# Side-chain substitutions in a minibinder against Immunity protein 74

The target was Immunity protein 74 from Pseudomonadota, or possibly one domain of it.

Target sequence: MARRGVGVEVEITEGAIRVRSAGRVLTIANAPPPPDVEEDIDFYVLLDEIAHWDAPDDDQEIEVAELQKILEAIERQVEKHGLNIVFE

Starting binder sequence: SLTPKKIKRELKKIEKALEELKNADFKIEDKKPRKKMRSILVSLFKFRNFLYRQGKKRKSYTEEEKRILATINYLHDMLFAIIEEKKKQ

Here is the predicted structure of the unmutated complex.
């Protein structure tokens, strides 16, 4: 675990996950879950909506290797805080 | 919605797609292969998250779920081996 999270910082709030990497920011909104979901979900992420960095870097697509690091960093923070997160 | 049966079907499609990418002549910057690799990553992550949540709720994993998780890990490793190989070109 010597290199986990280097250069990727994740902050989770009730309304958003904010990711900071190499001077760029990505904000992932907490999406409303489908109406028939019974479990208590803390955060609902629509993976297909994670495509571009926030402004001013919004003309840049998130690359596959960057997305992998971001998703792993989010999973670590979720596990650390005991949150129930759904990725769709 | 997701089931282990549906996940297994999708993983077979992903394995085939990864074999095609492995053998294809493309650059890492090419849009079409890049979108395909991203789609594969997203699917693998979604399937793993689903299985983790099922196992957490039951406090155990079935043998079928363990095999599917192992397949997901294998395909994830294959995806990133392809990415690393193409970055060298």
């Amino acid at each position: 675990m010597a290199r986990r999270g280097v250069g990727v910082e994740v902050e989770i709030t009730e309304g958003a996950i904010r990711v900071r990497s190499a001077g760029r920011v990505l904000t992932i909104a907490n999406a409303p879950p489908p109406p028939d979901v019974e479990e208590d979900i803390d955060f609902y992420v629509l993976l297909d909506e994670i495509a571009h960095w926030d402004a001013p870097d919004d003309d840049q697509e998130i690359e596959v290797a960057e997305l992998q690091k971001i998703l792993e960093a989010i999973e670590r923070q979720v596990e650390k805080h005991g949150l129930n997160i759904v990725f769709e | 919605s997701l089931t282990p049966k549906k996940i297994k079907r999708e993983l077979k499609k992903i394995e085939k797609a990864l074999e095609e990418l492995k053998n294809a002549d493309f650059k890492i910057e090419d849009k079409k292969p890049r979108k395909k690799m991203r789609s594969i990553l997203v699917s693998l992550f979604k399937f793993r998250n689903f299985l983790y949540r099922q196992g957490k709720k039951r406090k155990s994993y079935t043998e079928e779920e363990k095999r599917i998780l192992a397949t997901i890990n294998y395909l994830h490793d294959m995806l990133f081996a392809i990415i690393e190989e193409k970055k060298k070109q």

All structures and binding outcomes described here were computed rather than measured.

## Trial 1: F45->L

F45, in the binder's second helix, lay against target residues L71, E75 and F87. The predicted affinity of the F45->L variant, set against the starting design, came out far behind. Leucine reached only L71, although binder F80 gained contact with target A65. A short, branched side chain probably filled this site poorly.

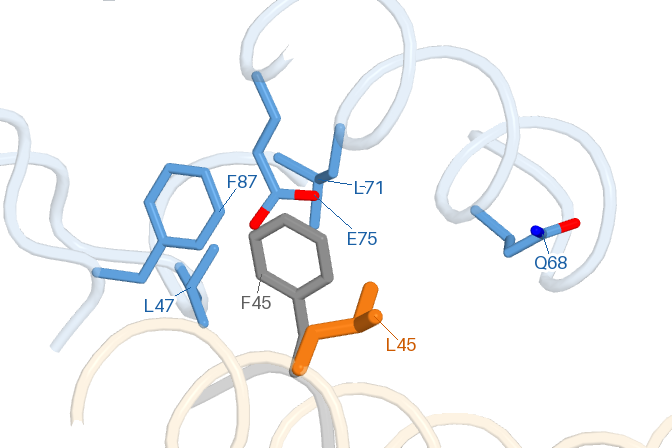
F45->L near target L71, E75 and F87, with the old side chain gray, the new one orange and target residues blue. Dashes in these pictures mark polar contacts in a single prediction; the discussion ignores those that don't recur across predictions.

## Trial 2: R53->E

Binder R53, in the second helix, formed a salt bridge with target E39 and touched V86. With R53->E, affinity was expected to decrease sharply. Glutamate made no lasting contact, and binder N49 lost its hydrogen bond to the target's I85 backbone. The charge reversal likely turned attraction to E39 into repulsion.

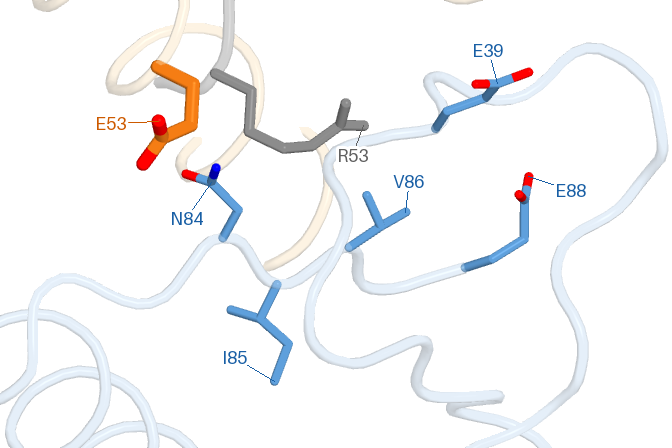
R53->E near target E39, I85 and V86.

## Trial 3: I83->L

I83, in the binder's third helix, rested on target V64. Versus the best design so far, I83->L was predicted to bind about equally well, and it was not kept. Leucine also touched V64, suggesting that either hydrophobic shape served.

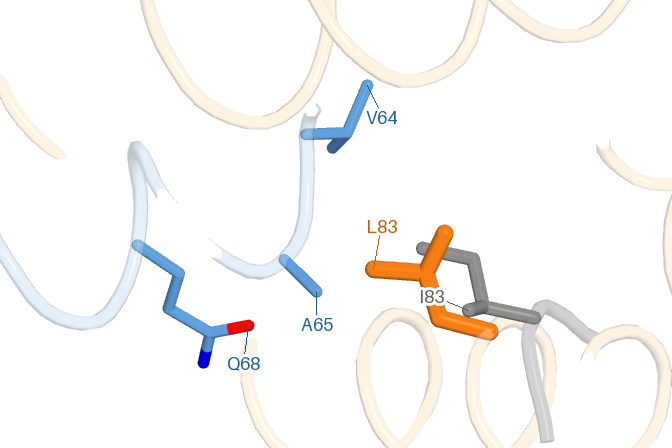
I83->L near target V64, A65 and Q68.

## Trial 4: R53->Y

This substitution put an aromatic ring in place of the arginine that contacted target E39 and V86. The computed affinity of R53->Y came out far behind that of the best design so far. Tyrosine held neither partner, presumably because it lacked arginine's charge and flexible reach.

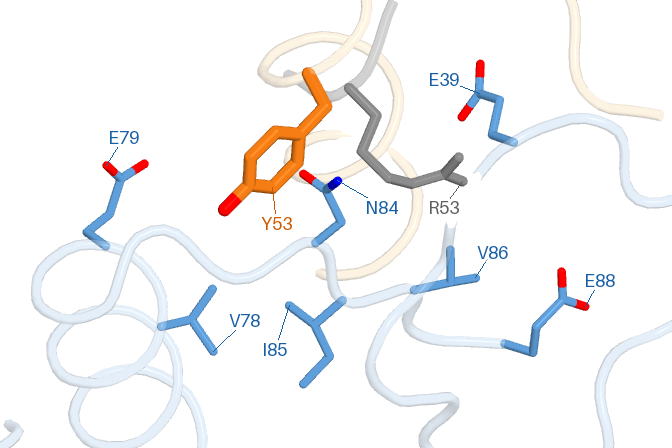
R53->Y beside target E39 and V86.

## Trial 5: R38->L

Binder R38, in the second helix, hydrogen-bonded to the target backbone at L47 and I50 and touched L67. With R38->L, affinity was predicted to decrease. Leucine touched target V64 and L67, but its side chain could not donate hydrogen bonds. That loss apparently outweighed new contacts by binder R34 and F80.

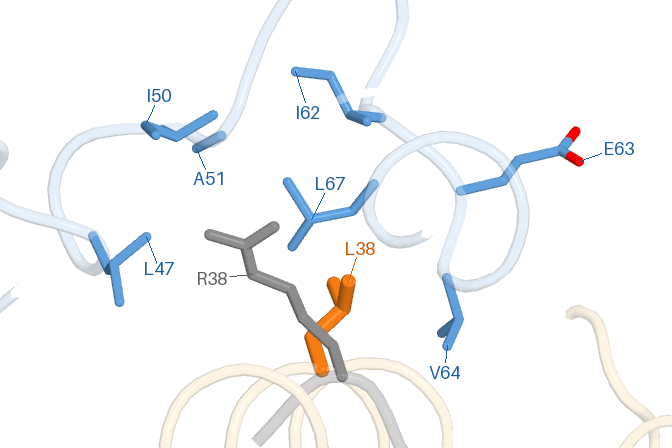
R38->L among target L47, I50, V64 and L67.

## Trial 6: R34->K

R34, in the binder's second helix, formed a salt bridge with target E61. Versus the best design so far, R34->K was predicted to bind better, and it was carried forward. Lysine preserved the bridge, and binder F80 gained contact with target A65. Lysine may have fitted more easily, but the contacts did not clearly explain the gain.

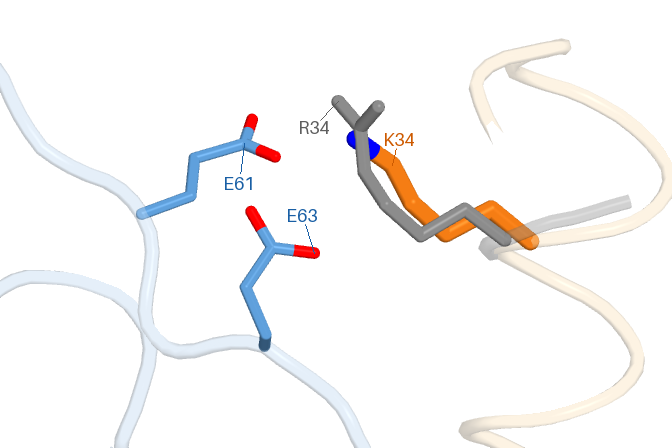
R34->K near target E61 and E63.

## Trial 7: V42->W

Binder V42, in the second helix, touched target L47. The modelled affinity of V42->W fell far behind that of the best design so far. Tryptophan reached target L47, I50, L67 and L71, while binder R38 exchanged its backbone hydrogen bond at target L47 for one at I62. Despite the added contacts, the bulky ring probably crowded the site.

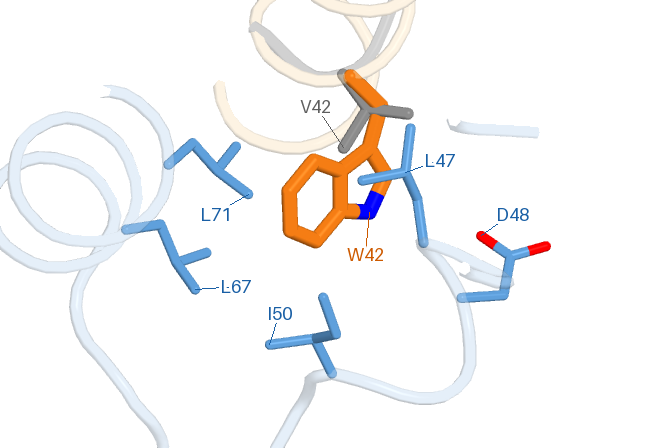
V42->W among target L47, I50, L67 and L71.

## Trial 8: N49->Q

N49, in the binder's second helix, hydrogen-bonded to the backbone of a target strand at I85 and F87 and lay against F87. With N49->Q, affinity was expected to stay about level, and asparagine was retained. Glutamine still touched F87 but traded the backbone bonds for a hydrogen bond to target E75, which may have compensated.

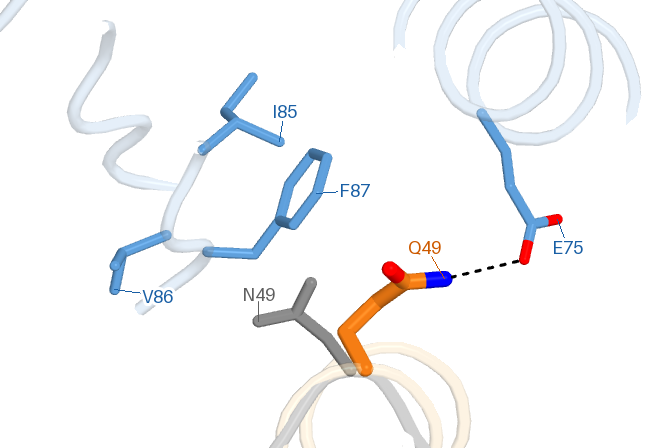
N49->Q near target E75, I85 and F87.

## Trial 9: L41->N

Binder L41, in the second helix, sat against V64, L67 and Q68 on a target helix. Versus the best design so far, L41->N was predicted to bind far worse. Asparagine touched V64 and hydrogen-bonded to Q68, but both this position and binder R38 lost contact with L67. A polar amide was probably poor cover for this hydrophobic patch.

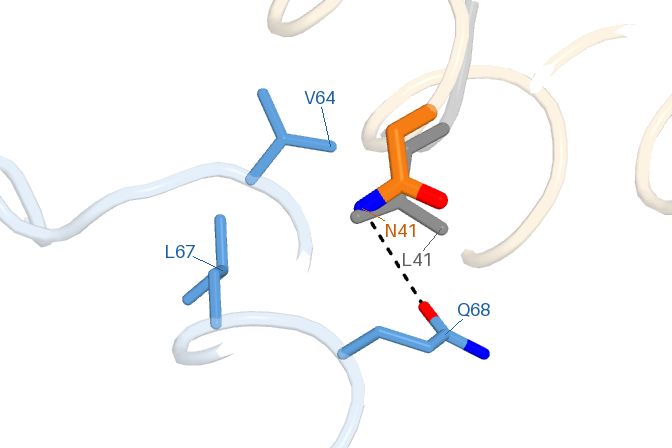
L41->N beside target V64, L67 and Q68.

## Trial 10: N49->K

Lysine replaced the asparagine that bonded to the target backbone at I85 and F87. The predicted affinity of N49->K came out far behind that of the best design so far. Lysine lost those bonds, still touched F87 and formed a salt bridge with target E75, while binder R48 lost its own bridge there. Taking a neighbour's partner likely offered no compensation.

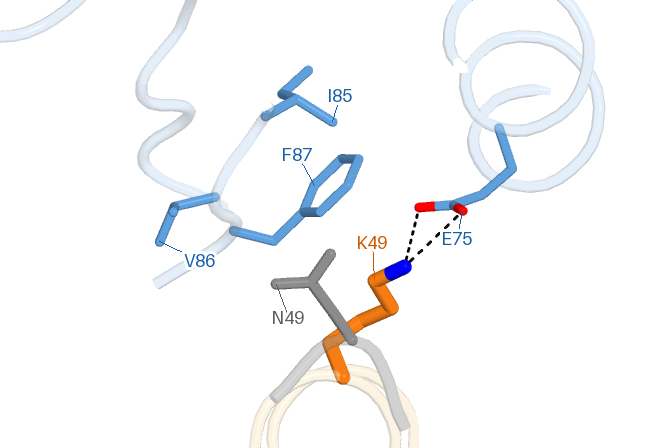
N49->K near target E75, I85 and F87.

## Trial 11: F45->M

Methionine replaced the ring that lay against target L71, E75 and F87. With F45->M, affinity was expected to change little, and phenylalanine stayed. Like leucine, methionine touched only L71, so direct contacts did not explain their difference. Its flexibility may have allowed adjustments elsewhere: binder R48, N49 and K56 gained contacts with target E72, V86 and L83, respectively, although binder H76 lost a hydrogen bond.

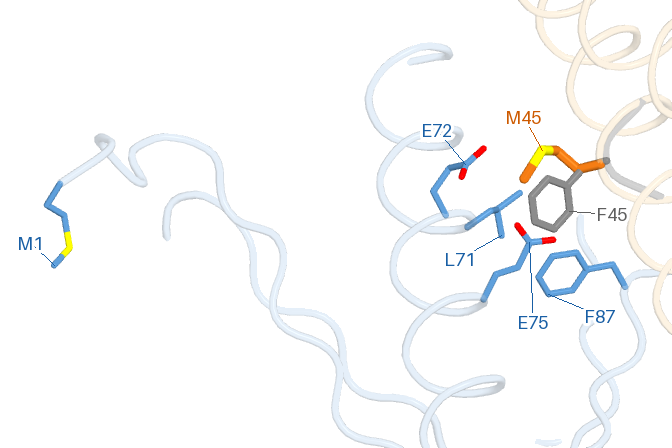
F45->M near target L71, E72, E75 and F87.

## Trial 12: R38->S

This substitution shortened the side chain that reached target L67 and the backbone of L47 and I50. Versus the best design so far, R38->S was predicted to bind far worse. Serine only grazed target I62, V64 and L67, although binder K57 gained a salt bridge with target E39. Serine apparently sacrificed both the hydrogen bonds and the packing that leucine had preserved.

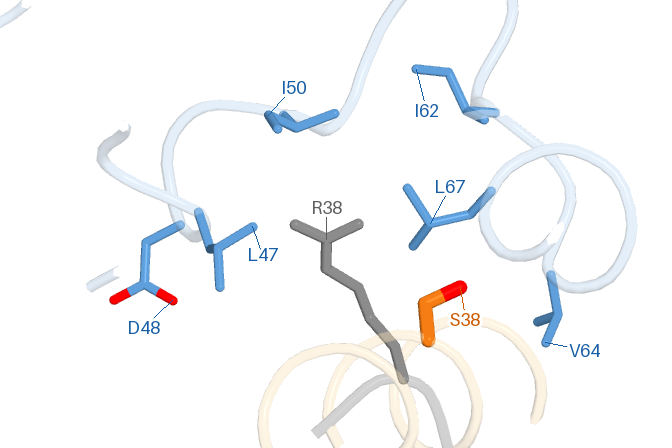
R38->S among target L47, I50, I62, V64 and L67.

## Trial 13: N73->S

N73, in the binder's third helix, had no persistent contact with the target. The computed affinity of N73->S came out roughly even with that of the best design so far, and the substitution was dropped. Serine also found no partner, suggesting that the position mattered little, although binder F80 lost contact with target V64.

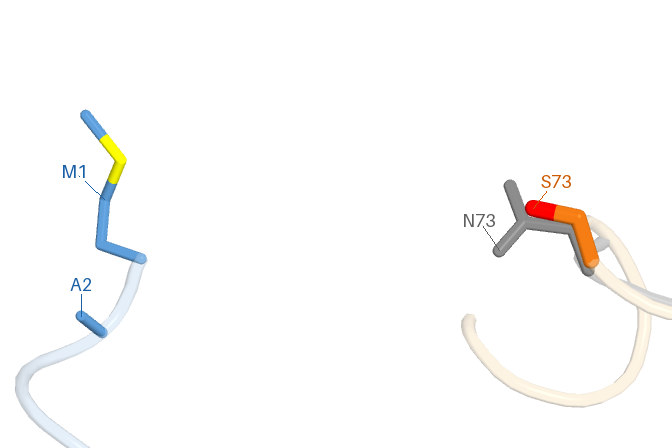
N73->S with target M1 and A2.

## Trial 14: H76->Y

Binder H76, in the third helix, touched target M1 and Q68 and hydrogen-bonded to Q68. With H76->Y, affinity was predicted to hold about steady, and tyrosine was not adopted. It touched target Q68 and E72 and hydrogen-bonded to E72, while binder F80 lost contact with target V64 and A65. Gains and losses perhaps cancelled.

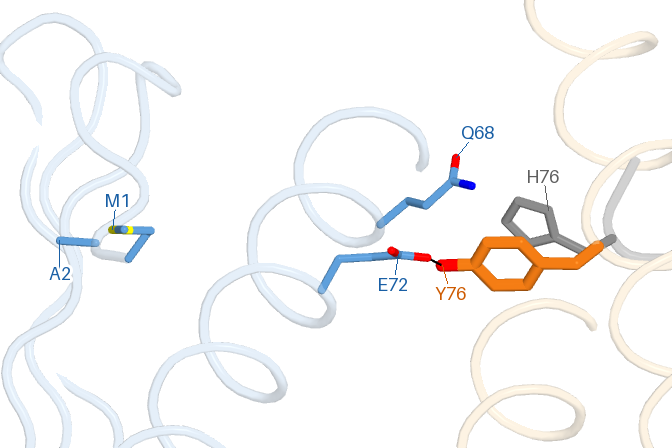
H76->Y near target M1, Q68 and E72.

## Trial 15: N49->G

Glycine removed the side chain that bonded to target I85 and F87. Versus the best design so far, N49->G was predicted to bind far worse. Glycine merely brushed target E75, and new polar contacts by binder K46 and K56 did not make up the difference. Losing the amide was the likely cause, and glycine may also have destabilized the helix.

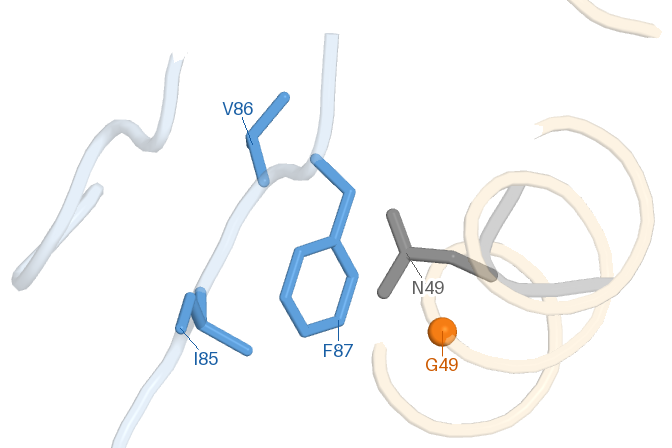
N49->G beside target I85, V86 and F87.

## Trial 16: R53->I

Isoleucine replaced the arginine that paired with target E39 and touched V86. The modelled affinity of R53->I came out behind that of the best design so far. Isoleucine only skimmed target I85 and V86, while binder K56 gained a hydrogen bond to target N84. As with glutamate and tyrosine, the missing salt bridge probably contributed.

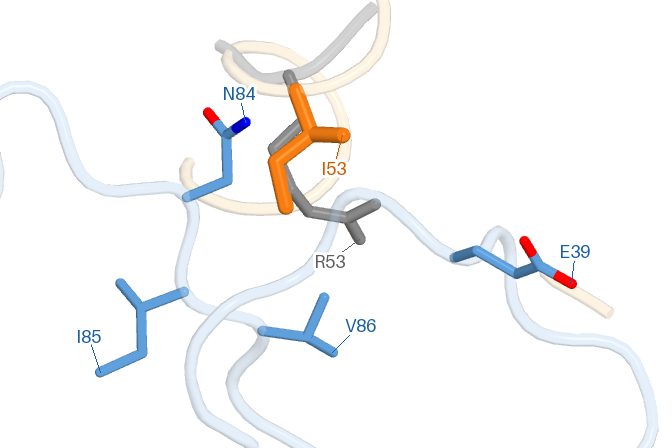
R53->I near target E39, N84, I85 and V86.

## Trial 17: F80->M

F80, in the binder's third helix, covered target V64, A65 and Q68. With F80->M, affinity was expected to increase, and the substitution was carried forward alongside R34->K. Methionine touched only Q68. Binder R48 gained a salt bridge with target E72, while binder H76 lost its hydrogen bond to Q68. A slimmer, flexible side chain may have let the helices settle together more favorably.

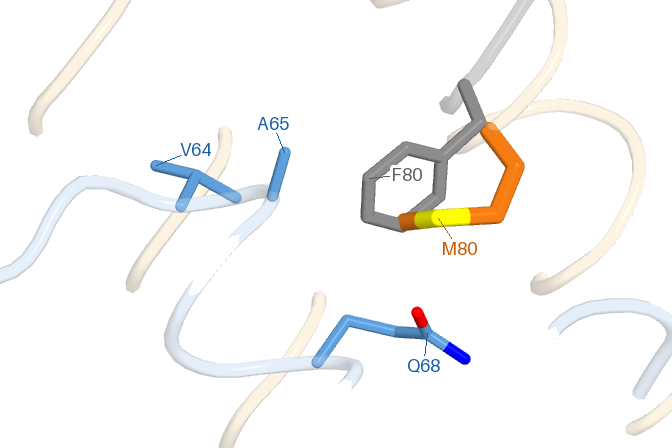
F80->M beside target V64, A65 and Q68.

## Trial 18: H76->I

Binder H76 now rested on target Q68 without a hydrogen bond. Versus the best design so far, H76->I was predicted to bind better, and it was kept. Isoleucine scarcely reached Q68, but binder F45 gained contact with target Q68 and E72, and binder N49 with target V86. The benefit therefore seemed indirect, arising from closer packing of the second helix.

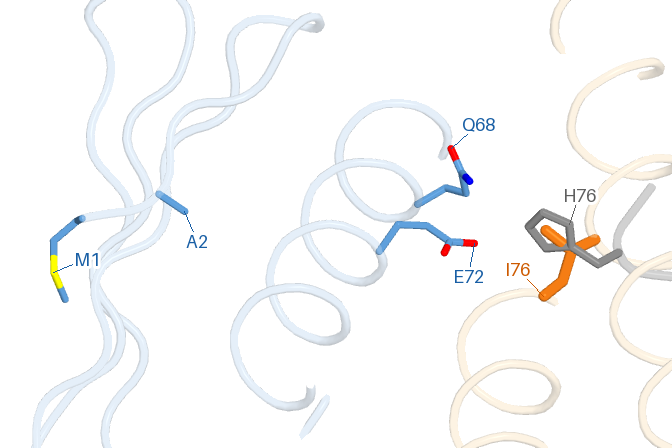
H76->I near target Q68 and E72.

## What the target wants from a binder

The best design overall combined R34->K, F80->M and H76->I. It was predicted to bind far better than the starting design, and its interface was modelled with confidence.

Final binder sequence: SLTPKKIKRELKKIEKALEELKNADFKIEDKKPKKKMRSILVSLFKFRNFLYRQGKKRKSYTEEEKRILATINYLIDMLMAIIEEKKKQ

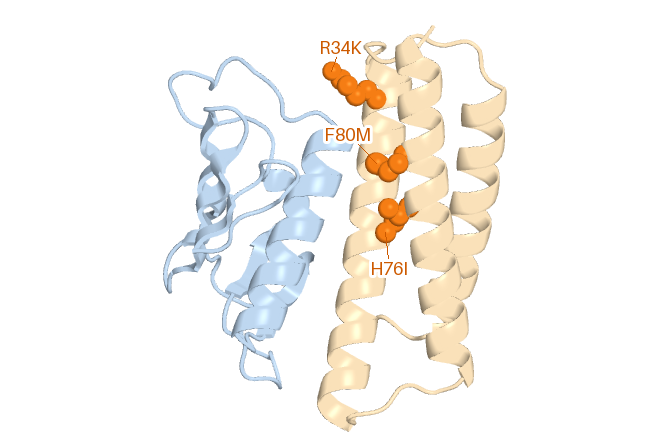
The final complex, with the target pale blue, the binder pale orange and side chains that differ from the start as orange spheres.

The predictions favor an interface carried by the binder's second helix. Its hydrophobic core is best served by leucine at 41, against target V64 and L67, and phenylalanine or methionine at 45, against target L71. Position 42 suits a compact residue such as valine. Around this core, the favored polar groups are arginine at 38 for the target's L47 and I50 backbone, an amide at 49 beside target F87, arginine at 53 for target E39, and lysine at 34 for target E61.

The binder's third helix appears more tolerant. The predictions favor methionine at 80 and, in its presence, isoleucine at 76, and they were indifferent to the conservative substitutions at 73 and 83.

In the binder, they disfavor replacing R38 or R53, a polar residue at 41, a bulky ring at 42, leucine at 45, and lysine or glycine at 49. Added contacts alone were a poor guide to predicted affinity, especially when they displaced a neighbour's interactions.